A binder aimed at exposed β-strands has a mixed chemical problem to solve. It must cover greasy side chains, accommodate the charges beside them, and find partners for any backbone groups it takes away from water. This is the surface facing a nanobody designed against the chemotaxis protein CheW from Oceanobacillus. All structures and binding effects here are computed rather than measured, and they may be mistaken.

The CheW sequence is: MEESRKYILFSLNGQAYAVDAQYVISIERLQQITEVPQTKEFIRGVTEIRDETTAIIDLRIALSLMSTENTNDTRILVVTLEGMQIGLIVDAVTEVLDINSNNIEDAPSIISGVQATYLEGVAKVNEQLILLLDIAKTLDMEDKEGIKEVLQ

The starting nanobody is: QVQLQESGGGLVQPGGSLRLSCAASGGTSDNDMMSWVRQAPGEGREWVSSIFLSDGLTFYADSVKGRFTIARDNVKNTLYLLMDSLKSDDTAVYYCAKGGGGIMDKGLEHWGQGTQVTVSS

Computed backbone of the complex, before any changes:
């Protein structure tokens, strides 16, 4: 059965990304973050979101992109990953779209070295390429364990 | 404690227009987003539209894009849904919500009582 699912579009360094909206708990403005020392660079710390301690991850750094300054457009995408509540810092949240599964293609190998481990696919909407992020694939096992320790 | 009260529903012919209102009062909320969600008889909830309160950024479901407009009056603390070119498929109880609008069932959302919109010839 071919289905459309809702995706939340966001940007990182001017490139369009999307995540399946079913995994997104909320979209929040940037909040004050309590830093946790001796963590990987992309783990910015913790904060309370919706009465849950939430690990805050800079997605730009986690995907090995150029770090950018936060602006009034900066948002936190709050997701659940393997029982953990995680906030993903993104440059902007731009749109919610329905994307039909038959418009999703495998990521090309030339952009999919490290990125193939991050994506569930790509979609093209109005001549814009959208990289469909799989949050579970963006963090390796050691990263996930480190986040669990920060949340403990 | 946030309290939400919808109004403005009614019976309208196809192609007609309505304006729904949602008065918000009480409490504080840590959520910057407000949403409209609808539920047709015998169906699940359907997200319609959302707005960020701080900067007015808006999102719409594909089923209503170009026909519905979400807006906020910050002075009156009132959320609106302006509905144009109404179709029978738009018949539902419309709820105002504080939060992501039910895209995810796990969000902390405060719901109003709903207002009925009926589109029939």
């Amino acid at each position: 059965m071919e289905e459309s699912r809702k995706y939340i579009l966001f940007s990182l360094n001017g490139q369009a990304y999307a995540v399946d909206a079913q995994y997104v708990i909320s979209i929040e403005r940037l909040q004050q973050i309590t830093e946790v020392p001796q963590t990987k660079e992309f783990i910015r710390g913790v904060t309370e979101i919706r009465d849950e301690t939430t690990a805050i991850i800079d997605l730009r750094i986690a995907l090995s992109l150029m770090s950018t300054e936060n602006t009034n457009d900066t948002r936190i995408l709050v997701v659940t990953l393997e029982g953990m509540q995680i906030g993903l810092i993104v440059d902007a949240v731009t749109e919610v779209l329905d994307i039909n599964s038959n418009n999703i293609e495998d990521a090309p190998s030339i952009i999919s070295g490290v990125q193939a481990t991050y994506l569930e696919g790509v979609a093209k909407v109005n001549e814009q390429l959208i990289l469909l992020l799989d949050i579970a694939k963006t963090l390796d096992m050691e990263d996930k364990e480190g986040i669990k320790e920060v949340l403990q | 404690q946030v309290q939400l009260q919808e109004s403005g529903g009614g019976l309208v012919q196809p192609g007609g227009s309505l304006r729904l209102s949602c008065a918000a009062s009480g409490g504080t909320s840590d959520n910057d987003m407000m949403s409209w969600v609808r539920q047709a008889p015998g169906e699940g909830r359907e997200w319609v539209s959302s707005i960020f309160l701080s900067d007015g950024l808006t999102f719409y479901a594909d089923s209503v894009k170009g026909r519905f407009t979400i807006a906020r009056d910050n002075v009156k603390n009132t959320l609106y849904l302006l509905m144009d070119s109404l179709k029978s498929d738009d018949t539902a109880v419309y709820y105002c919500a504080k939060g992501g609008g039910g895209i995810m069932d796990k969000g902390l959302e405060h719901w109003g009582q709903g207002t009925q919109v009926t589109v029939s010839s």

Residues are numbered sequentially along each chain, not by an antibody scheme, and mutations are always in the nanobody. In the starting model, its framework residue W47 rests on CheW's K6 and V96. From the CDR2 loop, F52 meets target I27, D55 forms a salt bridge with target R75, and F59 covers target E95 and V96. In CDR3, M104 sits against target V24. Each trial modifies the running best, initially this design.

Trial 1, E109W, comes out behind in the prediction. The CDR3 glutamate has no consistent partner on CheW, yet a bulky tryptophan in its place leaves the binding pose uncertain. No lost contact explains the result.

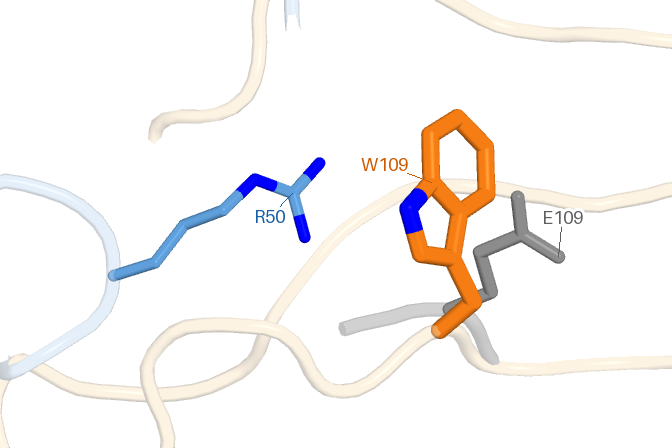
E109W is overlaid on the earlier pose near target R50, with the old side chain gray, the new one orange and target residues blue. Throughout, dashed lines are the polar contacts of just the one model drawn; the text follows the consensus of the predictions, so the two can differ.

Trial 2 makes F59N, which is expected to reduce affinity. The CDR2 phenylalanine lies over a target strand at E95 and V96, while the asparagine variant cannot be placed reliably. A small polar amide is probably a poor substitute for that broad, nonpolar ring.

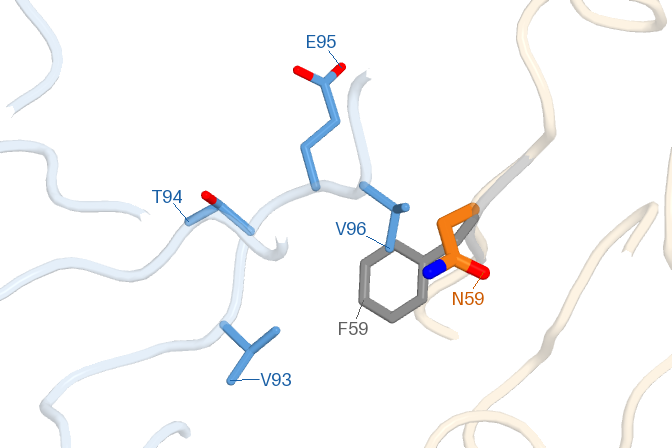
F59N is laid onto the earlier pose beside target V93, T94, E95 and V96.

In trial 3, D32F/I103V is inferior by the score. D32 in CDR1 makes no lasting contact, and I103 in CDR3 only grazes target A21. The variant's pose is uncertain, and the effect of adding a ring cannot be separated from that of trimming the isoleucine.

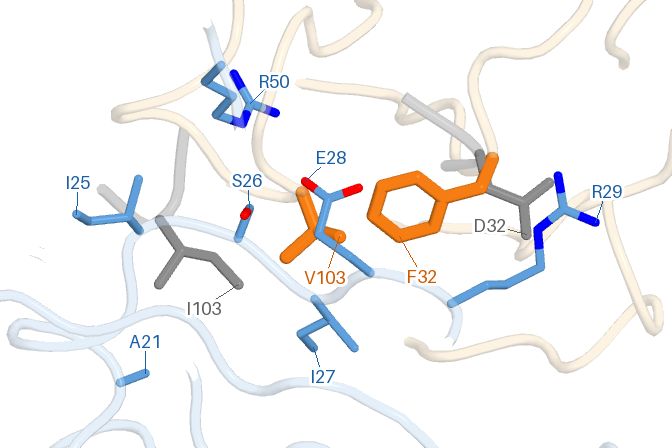
D32F/I103V is overlaid on the earlier pose with target A21, I25 through R29, and R50.

Trial 4, F59K/M104F, falls behind in the prediction. It puts a charge where F59 covers target E95 and V96, and a rigid ring where flexible M104 meets target V24. No dependable pose emerges. Either mutation could disturb the packing, even though lysine might seem a natural partner for the target's glutamate.

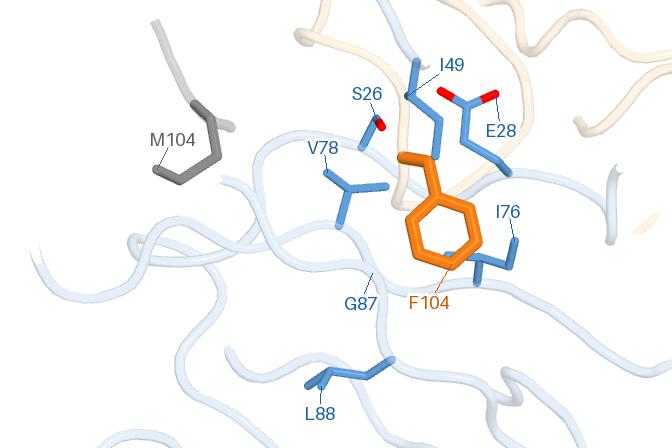
M104F is laid onto the earlier pose among target S26, E28, I49, I76, V78, G87 and L88.

With D55W, trial 5 is expected to reduce affinity. Tryptophan cannot reproduce the CDR2 aspartate's salt bridge to target R75, and the complex is no longer modelled with confidence. Both the missing charge and the added bulk may contribute.

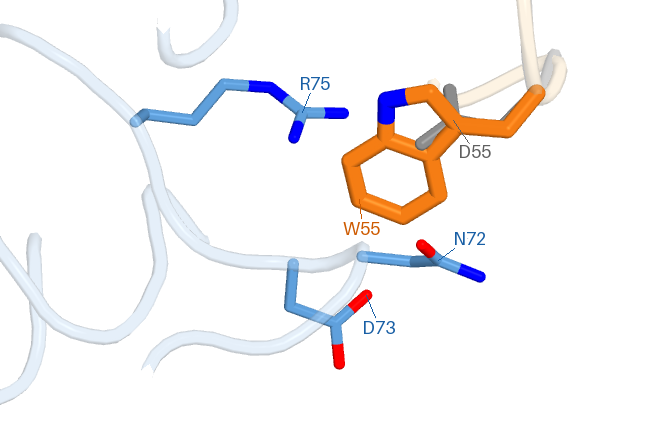
D55W appears on the earlier pose beside target N72, D73 and R75.

Trial 6 introduces G99E and is inferior by the score. This CDR3 glycine has no regular contact with CheW, and the glutamate variant has no trustworthy pose. Any explanation is indirect, but the loop may need glycine's small size or backbone freedom.

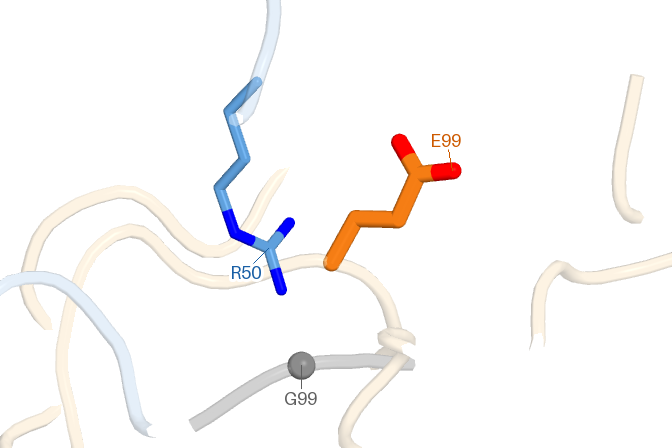
G99E is shown with target R50.

Trial 7 tests G99F at the same position and comes out behind in the prediction. Again, replacing a glycine with no settled target partner leaves the placement unresolved. Since an acid and an aromatic both fare poorly, space or loop shape seems a likelier cause than charge.

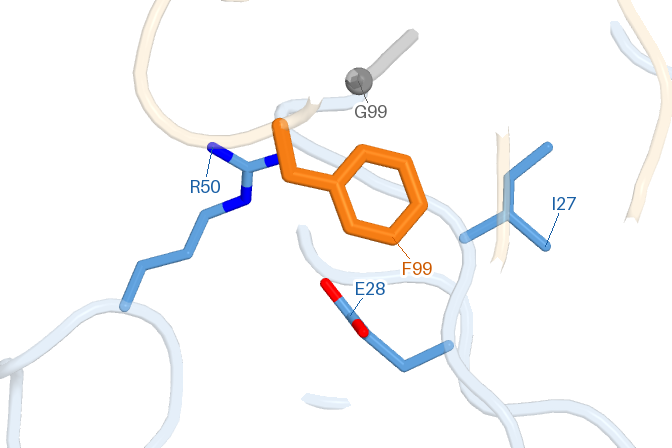
G99F is overlaid on the earlier pose near target I27, E28 and R50.

Trial 8, E109D, is expected to enhance affinity. Where glutamate has no stable partner, aspartate just brushes R50 in a target loop. Elsewhere, the nanobody's framework K65 gains a hydrogen bond to the backbone of target V96. A compact acid may fit near the arginine better than either the longer glutamate or tryptophan. E109D is carried forward in the running best.

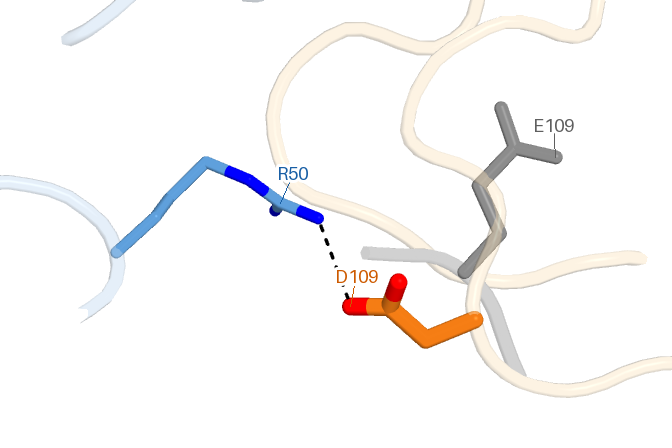
E109D is shown beside target R50.

In trial 9, G101R comes out far behind in the prediction. This CDR3 glycine lightly touches the target strand at S26 and I27, whereas the arginine variant cannot be positioned with confidence. So close to the strand, there may be little room for a long, charged side chain.

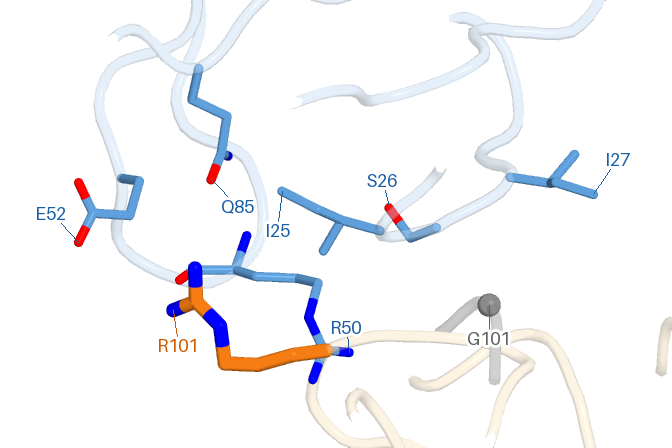
G101R is laid onto the earlier pose among target I25, S26, I27, R50, E52 and Q85.

Trial 10 makes D105L, which is superior by the score. Neither side chain at this CDR3 position keeps contact with CheW, but other nanobody residues gain partners: F59 reaches target T94, I103 meets target I27, and K106 donates a hydrogen bond to the backbone of target A21. Exchanging the acid for leucine may help by changing how the loop settles. D105L joins E109D in the running best.

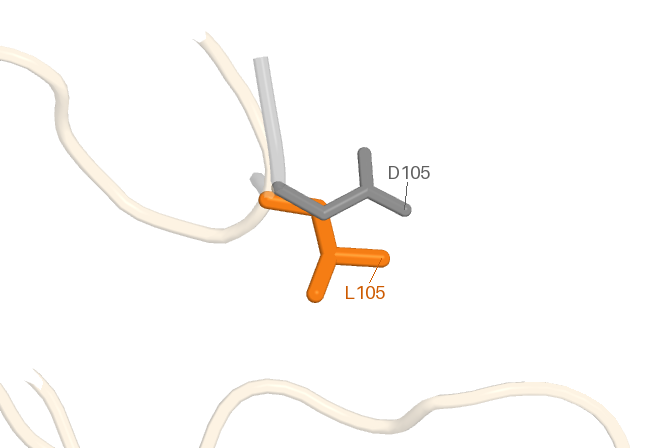
D105L is shown with no target residue close enough to draw.

Trial 11, I103F, is about level in the prediction. The ring keeps isoleucine's contacts with target I8 and I27 and adds target V96. A backbone hydrogen bond to target I27 passes from nanobody G101 to G100, while F52 and M104 pick up target R75 and Q22, respectively. Against that, F59 leaves target I27 and K106 loses its bond to target A21. The gains and losses appear to cancel, and the running best keeps isoleucine.

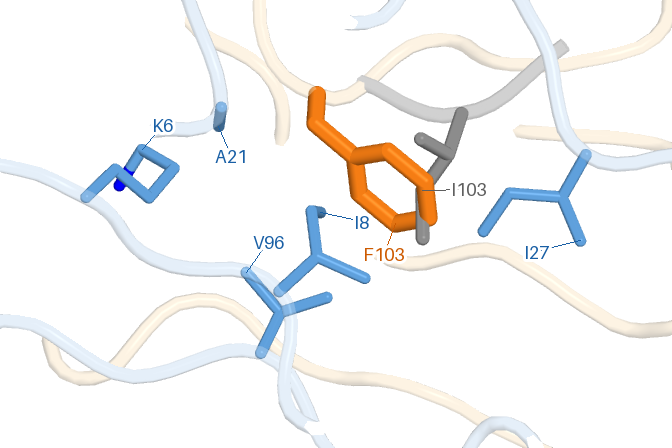
I103F is shown with target K6, I8, A21, I27 and V96, the old binder laid onto the new pose.

Trial 12 combines D55S/F59I and is expected to reduce affinity greatly. The salt bridge to target R75 disappears, with serine lying against target I27 instead. Phenylalanine's spread over target I27 and V93 through V96 gives way to isoleucine on target K6 and V96. The nanobody adopts a different pose, suggesting that one or both original CDR2 residues help orient it.

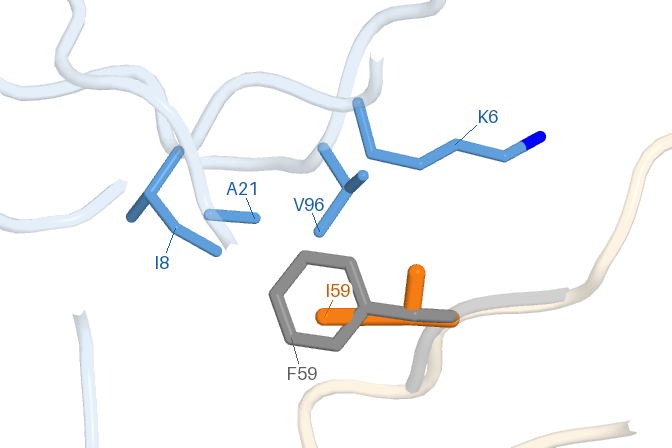
F59I is shown with target K6, I8, A21 and V96, the old binder laid onto the new pose.

In trial 13, S29F/N31D comes out far ahead in the prediction. Position 29 in CDR1 has no persistent target contact before or after, and position 31 loses its faint touch on target R50. Elsewhere, W47 gains contact with target K6 and F52 with target R75, while D55 comes near the similarly charged target D73. Target I27 loses its packing with nanobody F59 and I103 and its backbone bond to G101. These shifts do not readily explain so large a gain, and neither mutation can be credited alone. Both enter the running best.

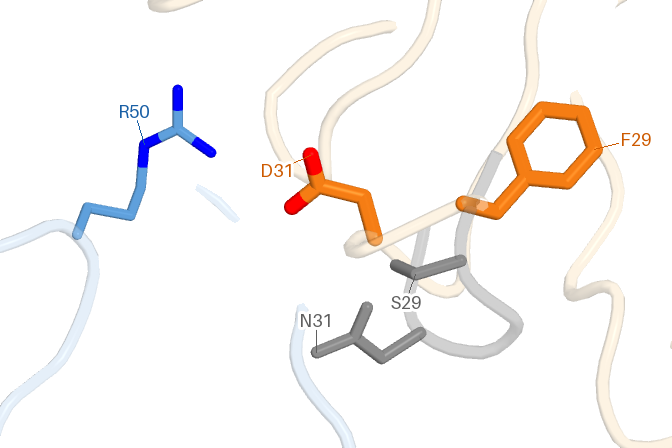
S29F/N31D is shown with target R50.

Trial 14, F52M, is inferior by the score. The CDR2 ring presses against target I27 and R75, which methionine only skims. In CDR3, M104 also loses target S26, and K106 its hydrogen bond to the backbone of target V24. A flat, rigid face probably fills the space between isoleucine and arginine better than a flexible chain.

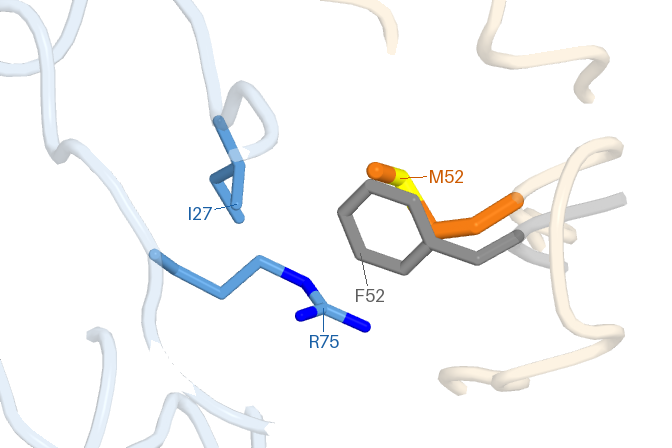
F52M is shown with target I27 and R75.

Trial 15 makes G100N and leaves expected affinity essentially unchanged. The backbone hydrogen bond from this CDR3 position to target I27 survives, and asparagine adds packing and a hydrogen bond with target E28. Meanwhile, nanobody F52 loses contact with target R75, perhaps offsetting the benefit. The running best retains glycine.

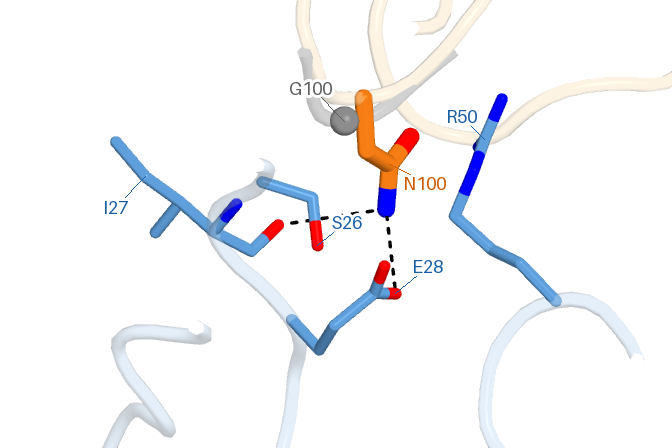
G100N is shown beside target S26, I27, E28 and R50.

With D55E/K106T, trial 16 is far inferior by the score. In the running best, D55 pairs with target R75 close to target D73, and K106 in CDR3 hydrogen-bonds to the target backbone at Q22 and V24. The variant has no reliable pose. Glutamate may be too long for the first site, or threonine too short for the second, but their effects cannot be separated.

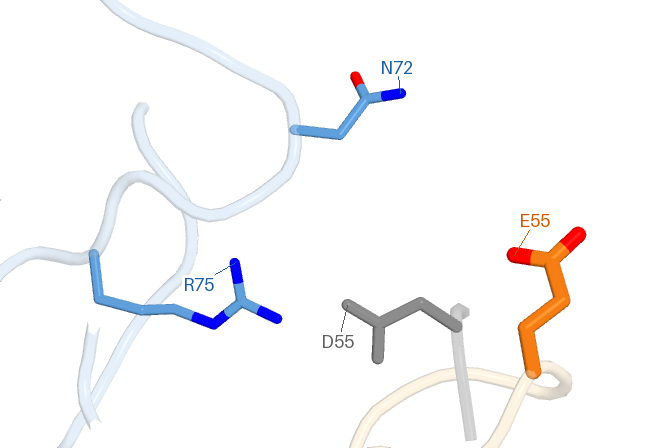
D55E is overlaid on the earlier pose near target N72 and R75.

The overall best is the design from trial 13, carrying S29F/N31D/D105L/E109D. It comes out far ahead of the start in the prediction, with a confidently modelled interface.

Its sequence is: QVQLQESGGGLVQPGGSLRLSCAASGGTFDDDMMSWVRQAPGEGREWVSSIFLSDGLTFYADSVKGRFTIARDNVKNTLYLLMDSLKSDDTAVYYCAKGGGGIMLKGLDHWGQGTQVTVSS

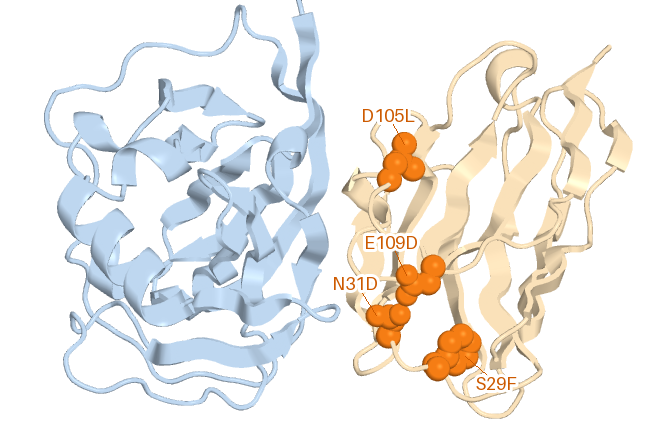
The final complex shows CheW in pale blue and the nanobody in pale orange, with side chains that differ from the start as orange spheres.

For this face of CheW, the predictions favor aromatic cover over the strands: nanobody F52 against target I27 and R75, and F59 along target V93 through V96. The nanobody's W47, I103 and M104 extend that nonpolar surface, and position 103 accepts phenylalanine about as well as isoleucine.

Around this core, the favored design pairs short acids with arginines, D55 with target R75 and D109 with target R50, both salt bridges in the final model. Its lysines reach the target backbone, K106 at Q22 and V24 and K65 at V96, with K65 also pairing with target E95. Nanobody position 100 bonds backbone to backbone with target I27, whether it is glycine or asparagine.

The predictions also favor the nanobody's L105 and its F29/D31 pair, although none holds a steady contact with CheW. They argue against giving up the CDR2 rings, putting tryptophan in place of the acids at 55 and 109, or crowding CDR3 with large side chains where G99 and G101 sit.